Side-chain changes in a minibinder against a DUF7574 domain-containing protein

The starting design is a 91-residue minibinder that rests several of its strands and loops against helices and a loop of the target, a DUF7574 domain-containing protein. All structures and binding effects described here are computed, and none has been measured.

Target sequence: MNELSELETYNWATNQRLRLPGTEDWIEVAKLGDQGGYEWTDFNAYYSPSARRYFWHGDGGCSCNSWSDGLGSADDLQNGGRADLLRAWEEFAKEHTYSIGVTGYLDGVSTIKKFKEPK

Starting design: QDTAILYKNGREVAKGTFTFDSKEREYEVTIEESYDDDVPKGTTTIPLKDDDDDDGYDPLVFPDPKNDGKTRLVFEFDDENDDVFLVLIKQ

Predicted structure:
């Protein structure tokens, strides 16, 4: 299981980090946006070899919430093929132009296209 | 002056200027500086897509308030090996 700390939650009763269900085989494709700070805009994308699909979630907020809020399992992320992911990144970047400049948008496109699917 | 910037695989690799020909509905782009041996200096034309020209290009219109607030036109020209974007910045 790959280390993807943003997909883990801390359980205070057991002192354990719990992986978001259904994400155990996911490989990071991209971590885009400003990724932190007081006001954040994060778009994270993954690939599941067993499903042969990409999964992604983009959100924005402040220090009062986090990117993973409201995610209970893999089924709560958007998913599809690489073309669907590229379209979603374009739409997300266009909605967050104060946080994501044109070079940030182009970098994200390059990162997604460069990802090599494992056989 | 109206600036053109070429990006290859996420990196700026060339820049220059452009003009728009409203009769031909095409941009004329001149590469004046190149930082990539495979990108020569020179001029080329980029026709816009319309109902009568299926071979033209339809750029992404990208507002860019993060940088200078000027809108960019983003044209994609990538092939199997390289991710190539031309960004036109209107002054």
């Amino acid at each position: 299981m790959n280390e993807l700390s943003e997909l883990e939650t801390y359980n205070w009763a057991t002192n354990q980090r719990l992986r978001l269900p259904g994400t155990e085989d996911w490989i990071e494709v991209a971590k885009l946006g400003d990724q932190g700070g007081y006001e954040w805009t994060d778009f994270n994308a993954y690939y599941s070899p067993s499903a042969r699909r990409y999964f992604w979630h983009g959100d924005g907020g402040c220090s009062c919430n986090s990117w993973s809020d409201g995610l209970g399992s893999a089924d709560d992320l958007q998913n599809g093929g690489r073309a669907d992911l590229l379209r979603a990144w374009e739409e997300f970047a266009k909605e967050h132009t104060y946080s994501i400049g044109v070079t940030g948008y182009l970098d994200g496109v390059s990162t997604i296209k460069k990802f090599k699917e494992p056989k | 002056q109206d600036t053109a910037i070429l990006y290859k695989n996420g990196r700026e690799v060339a820049k220059g200027t452009f003009t728009f020909d409203s009769k031909e509905r095409e941009y004329e782009v001149t590469i004046e500086e190149s930082y990539d041996d495979d990108v020569p200096k020179g001029t080329t034309t980029i026709p816009l897509k319309d109902d009568d020209d299926d071979d033209g290009y339809d750029p992404l219109v990208f507002p860019d308030p993060k940088n200078d607030g000027k809108t960019r036109l983003v044209f994609e020209f990538d092939d199997e090996n390289d991710d190539v974007f031309l960004v036109l910045i209107k002054q």

Binder L60 and F62, on strand 6, lie against the target surface around K94 and Y105. Binder D64, P65 and K66 follow the target's T97–G101 loop and the adjoining V102. Binder Y7 and F85 meet target L106, while binder E76, D78 and D83 form salt bridges with target K113. Every change below is made in the binder, and each mutant is compared with the parent, the best design up to that point.

The first mutant combines P65N, V74W, D83W and F85K, and predicted affinity decreases sharply. It cannot be placed reliably on the target. D83W removes a charge partner of target K113, and F85K puts a charge where a ring covered target L106 and V109. Either could be costly, but the four changes are not separated.

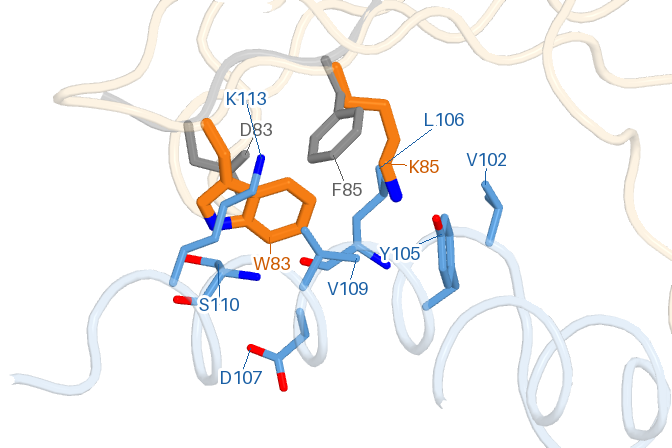
D83W and F85K laid onto the parent's pose near target L106, V109 and K113, with old side chains gray, new ones orange and target residues blue. These views use one predicted model apiece and draw its polar contacts as dashes; the text counts only contacts that most of the models share.

With D78W alone, predicted binding is greatly reduced. The aspartate paired with target K113, whereas the mutant has no dependable binding position. The lost charge may matter, as may the difficulty of fitting tryptophan into this loop.

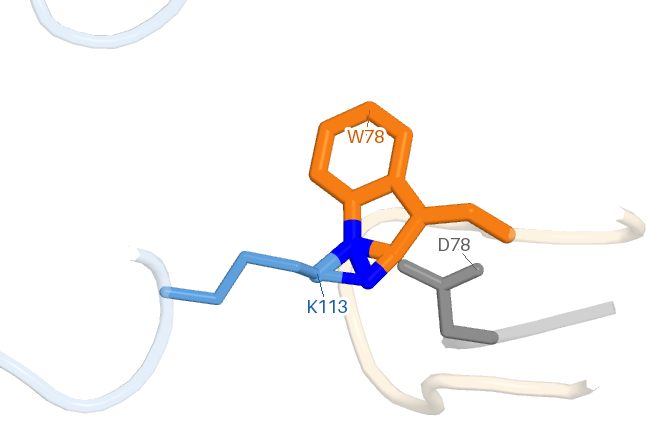
D78W beside target K113.

P63V reduces predicted binding. The proline only grazes target T97, yet the mutant's placement becomes uncertain. That small contact does not explain the result, though a β-branched residue may suit the local backbone poorly.

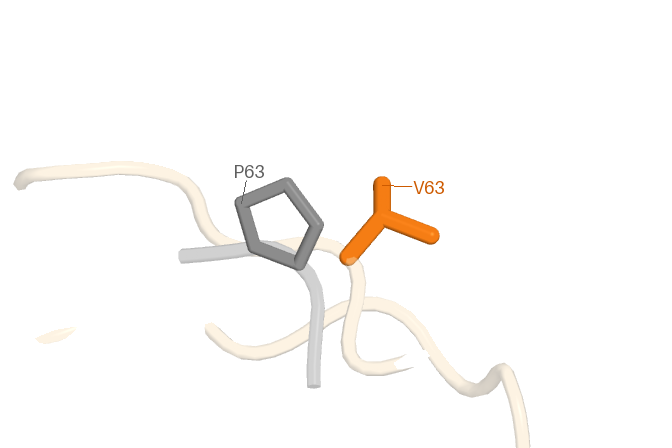
P63V laid onto the parent's pose, with no target residue close enough to be drawn.

For N67Y, predicted affinity decreases. The asparagine skims target G101 and V102, and the larger tyrosine merely brushes T103. Binder V74 and V87 gain contact with target V102, but binder Y7, D64 and P65 lose packing, suggesting that the interface shifts without a net benefit.

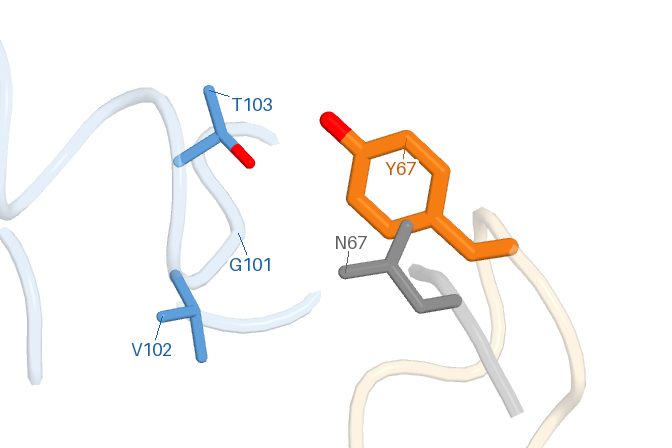
N67Y near target G101, V102 and T103.

G10A improves predicted binding. The loop glycine has only a marginal contact with target S110, while alanine sits against L106 and D107. Its methyl group probably fills a small space beside the hydrophobic L106. This mutant becomes the parent.

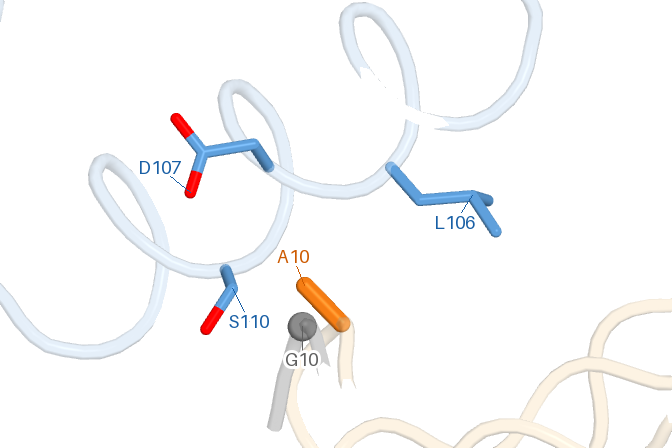
G10A with target L106, D107 and S110.

When R25K, P63T and K66D are combined, predicted binding is reduced. Position 25 stays clear of the target, and position 63 remains at the fringe of target T97. K66 lay along target S99, I100 and G101 and hydrogen-bonded to the S99 backbone; the short aspartate keeps only a faint touch on G101. This is the likeliest cause, although it is not isolated.

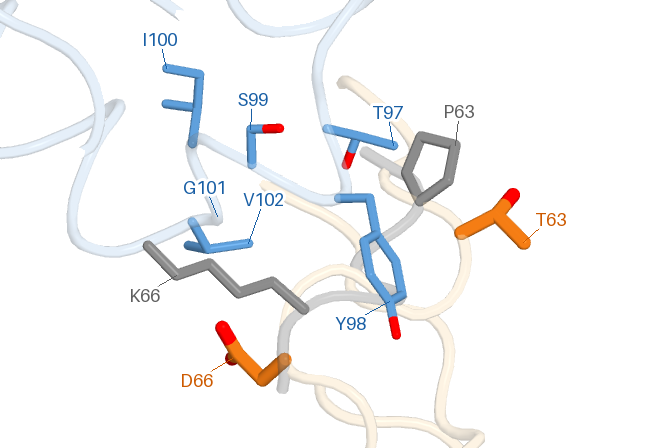
K66D and P63T beside target residues T97 to V102.

The mutant with P65Q, E76Q and F85I shows a large decrease in predicted affinity, and no reliable complex emerges. E76Q neutralizes a partner of target K113, F85I removes the ring over target L106 and V109, and P65Q alters the residue facing target T97 and Y98. Their individual effects are unresolved.

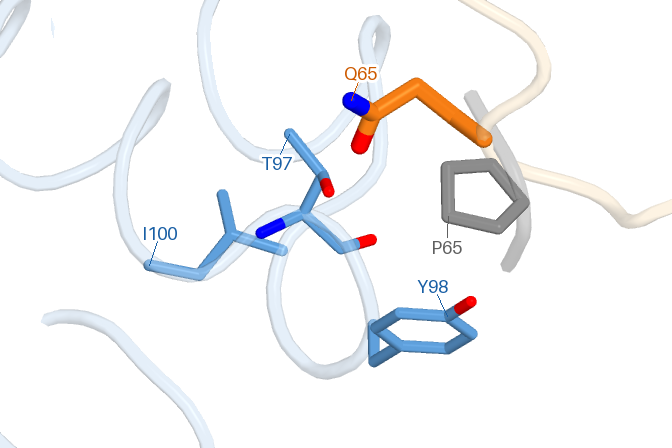
P65Q laid onto the parent's pose near target T97, Y98 and I100.

A10V, L60R, D64E and N67S together strongly reduce predicted binding, leaving the binder's position undefined. Valine may be too large for the space that alanine fills. Arginine at 60 could reach target E90, but it also brings positive charge toward K94 and replaces a hydrophobic contact with Y105.

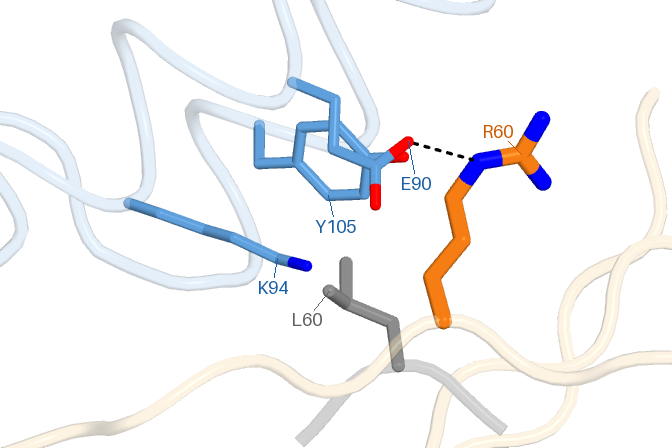
L60R with target E90, K94 and Y105.

With P63N, D64M and F85W, predicted affinity decreases steeply, and the modelled arrangement is unreliable. Positions 63 and 64 touch the target only lightly in this parent, whereas F85 is seated on target L106 and V109. The larger tryptophan may not fit that seat, but the other changes could contribute.

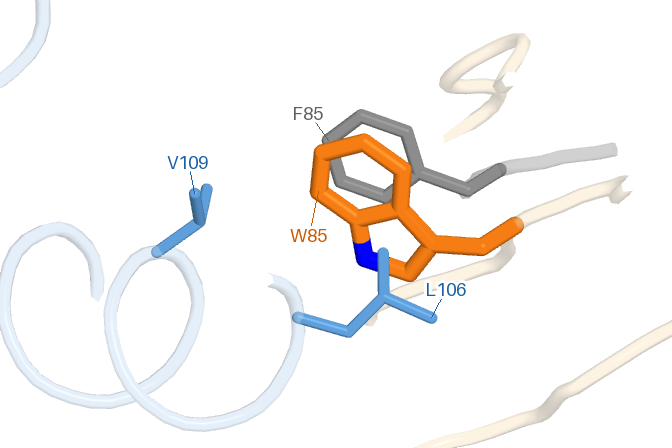
F85W beside target L106 and V109.

For T3V, L60I and P65Q, predicted affinity increases. Position 3 lies outside the interface, and I60 keeps the leucine's contacts with target E90, K94 and Y105. Q65 still rests against target T97 and Y98 and adds a backbone-to-backbone hydrogen bond with T97. Unlike proline, glutamine has a backbone NH to donate. Binder P63 and K66 also gain backbone hydrogen bonds to T97, so closer pairing with the target loop is a plausible explanation, though no single change can be credited. All three enter the parent, showing that P65Q is acceptable apart from its earlier companions.

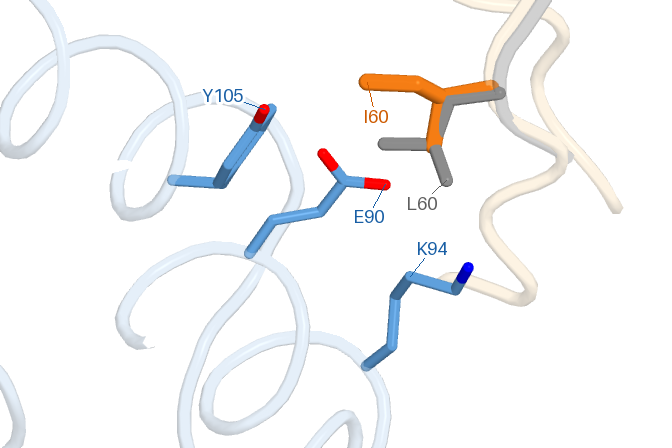
L60I against target E90, K94 and Y105.

P40S leaves predicted binding essentially unchanged. Neither proline nor serine in this loop makes a lasting contact with the target, and the parent is kept.

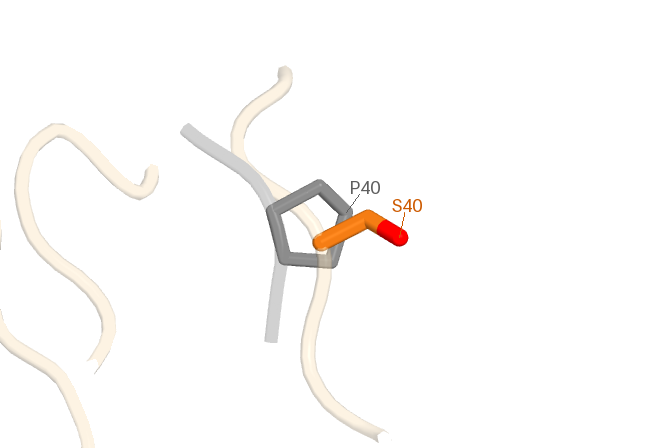
P40S, with no target residue near enough to be shown.

Combining P63N, V74A, F77L and D78G improves predicted binding. N63 loses the proline's hydrogen bond and packing with target T97, A74 remains marginal at target V102, and positions 77 and 78 are off the target before and after. The gains lie nearby: binder D79 and D82 form backbone hydrogen bonds to target K113, and binder D83 settles against it again. Glycine may let the loop reshape around this lysine, although its effect is not isolated. D78 has already lost its salt bridge in the parent, so this replacement starts from a different setting than D78W did. All four changes are carried forward.

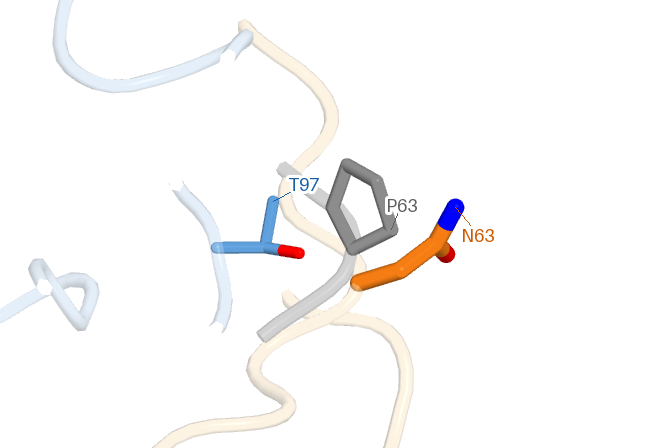
P63N next to target T97.

F62D, D64E and F85D cause a large decrease in predicted affinity, with no trustworthy placement. F62 covered target A93, K94, V102 and Y105, and F85 covered Y105, L106 and V109. Carboxylates are costly to bury on such largely nonpolar surfaces. The longer E64 may also disturb the aspartate's hydrogen bond to the target V102 backbone.

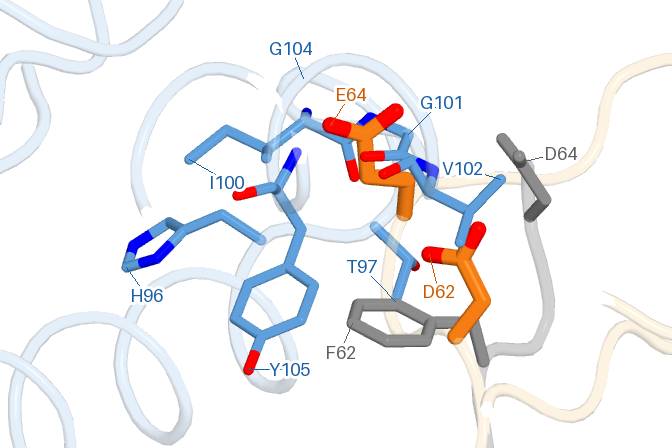
F62D and D64E laid onto the parent's pose near target T97, G101, V102 and Y105.

Predicted binding is reduced by I60V, N63L and D64F. Valine retains the isoleucine's partners, but L63 and F64 both lose touch with the target. Phenylalanine cannot reproduce the aspartate's side-chain hydrogen bonding, and the bond to target V102 disappears, as does the backbone bond between binder Q65 and target T97. A looser hold on the loop probably contributes.

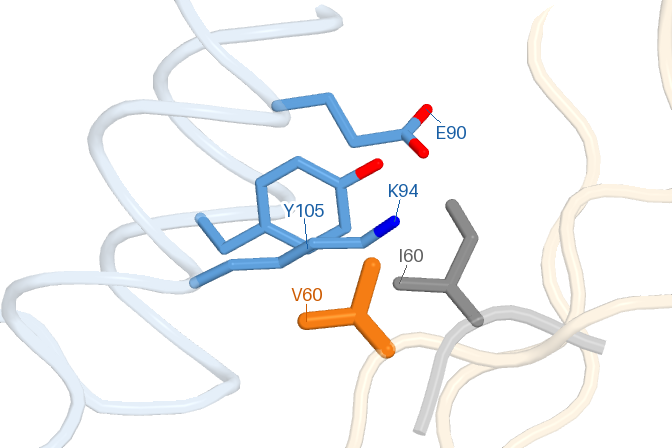
I60V with target E90, K94 and Y105.

In the mutant carrying T45I, R72V and E76F, predicted affinity decreases greatly. Position 45 is away from the interface, and V72 still meets target V102. F76 gives up the salt bridge with target K113 and scarcely reaches it. Binder Q65 and K66 also lose their backbone bonds to target T97, so the damage appears to extend beyond one charge pair.

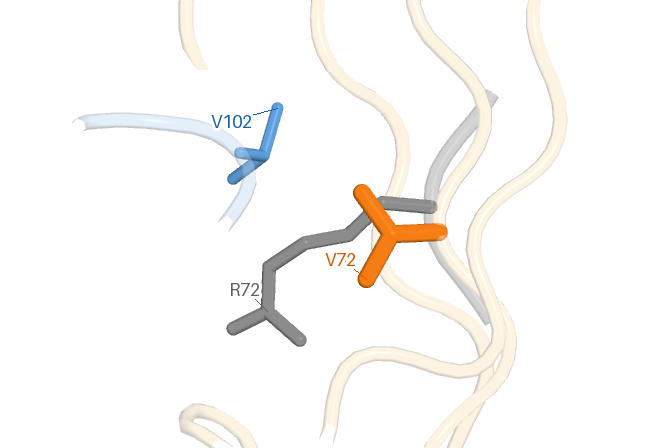
R72V beside target V102.

With R72K, predicted binding is about the same. Lysine, also long and positive, lies against target V102 as arginine does. Binder F62 trades target A93 and K94 for T97, I100 and G101 with little apparent consequence, and the parent keeps R72.

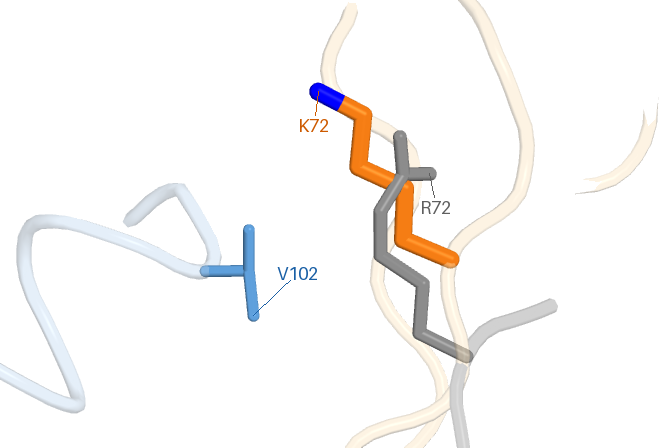
R72K against target V102.

F62W, R72Q, F85Y and V87T reduce predicted binding substantially. W62 still covers much of the same surface, and Q72 and T87 still touch target V102, but Y85 loses target Y105. The hydrogen bonds from binder D64 and Q65 to target V102 and T97 also vanish. Larger rings and added polarity may unseat the sheet, though the changes cannot be ranked.

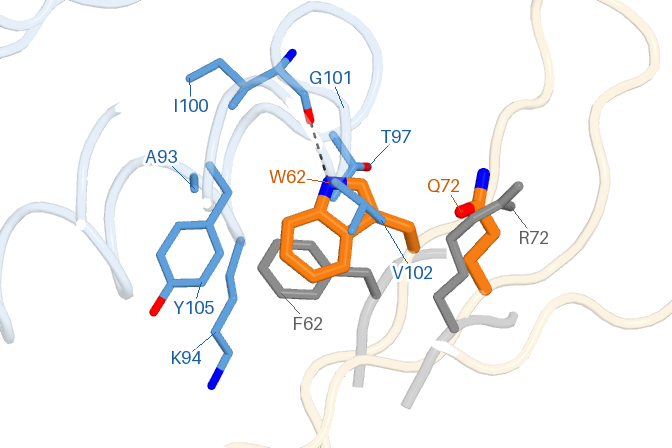
F62W and R72Q near target A93, T97, V102 and Y105.

For F85L alone, predicted affinity decreases sharply. Phenylalanine spans target Y105, L106 and V109, whereas leucine reaches only L106, and binder N9 and A10 lose contact with target K114 and D107, respectively. Hydrophobicity alone seems insufficient here. The site appears to need the shape of the phenyl ring, consistent with the large predicted losses in every mutant that replaces it.

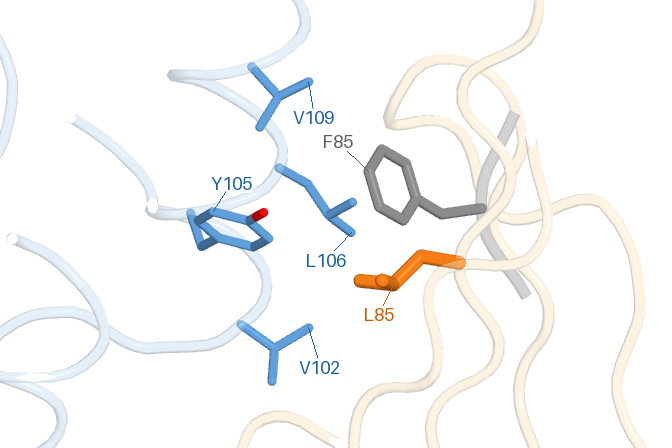
F85L among target V102, Y105, L106 and V109.

The best design overall carries T3V, G10A, L60I, P63N, P65Q, V74A, F77L and D78G. Its predicted binding is greatly improved over the start, and its interface is modelled with confidence.

Final design: QDVAILYKNAREVAKGTFTFDSKEREYEVTIEESYDDDVPKGTTTIPLKDDDDDDGYDPIVFNDQKNDGKTRLAFELGDENDDVFLVLIKQ

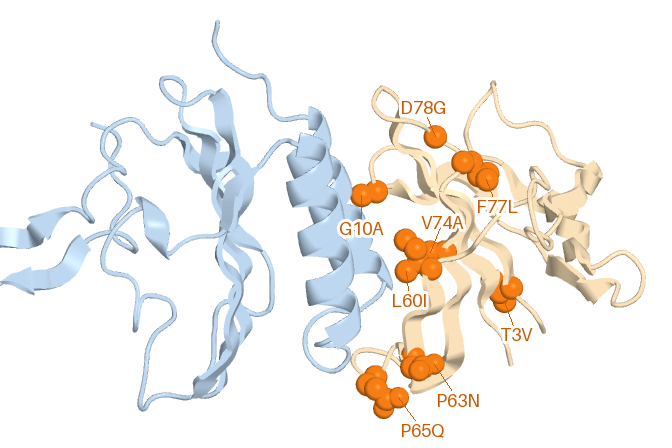
The final complex, with the target pale blue, the binder pale orange and side chains that differ from the start as orange spheres.

Against this target, the predictions favor a hydrophobic center, with phenylalanine at binder position 85 over target Y105, L106 and V109, and a small alanine at 10 beside target L106. Single changes support both choices. With less direct evidence, they favor phenylalanine at 62 and an aliphatic residue such as isoleucine at 60, both against target Y105, while arginine or lysine serves at 72.

At the edges, the predictions favor binder D64, Q65 and K66 hydrogen-bonding to the target backbone from T97 to V102, and binder E76 with nearby backbone groups engaging target K113. They disfavor replacing F85 and introducing valine at 63, tyrosine at 67 or tryptophan at 78. The combined mutants also argue against charges on the hydrophobic center and against removing the polar groups that hold the target's loop and K113.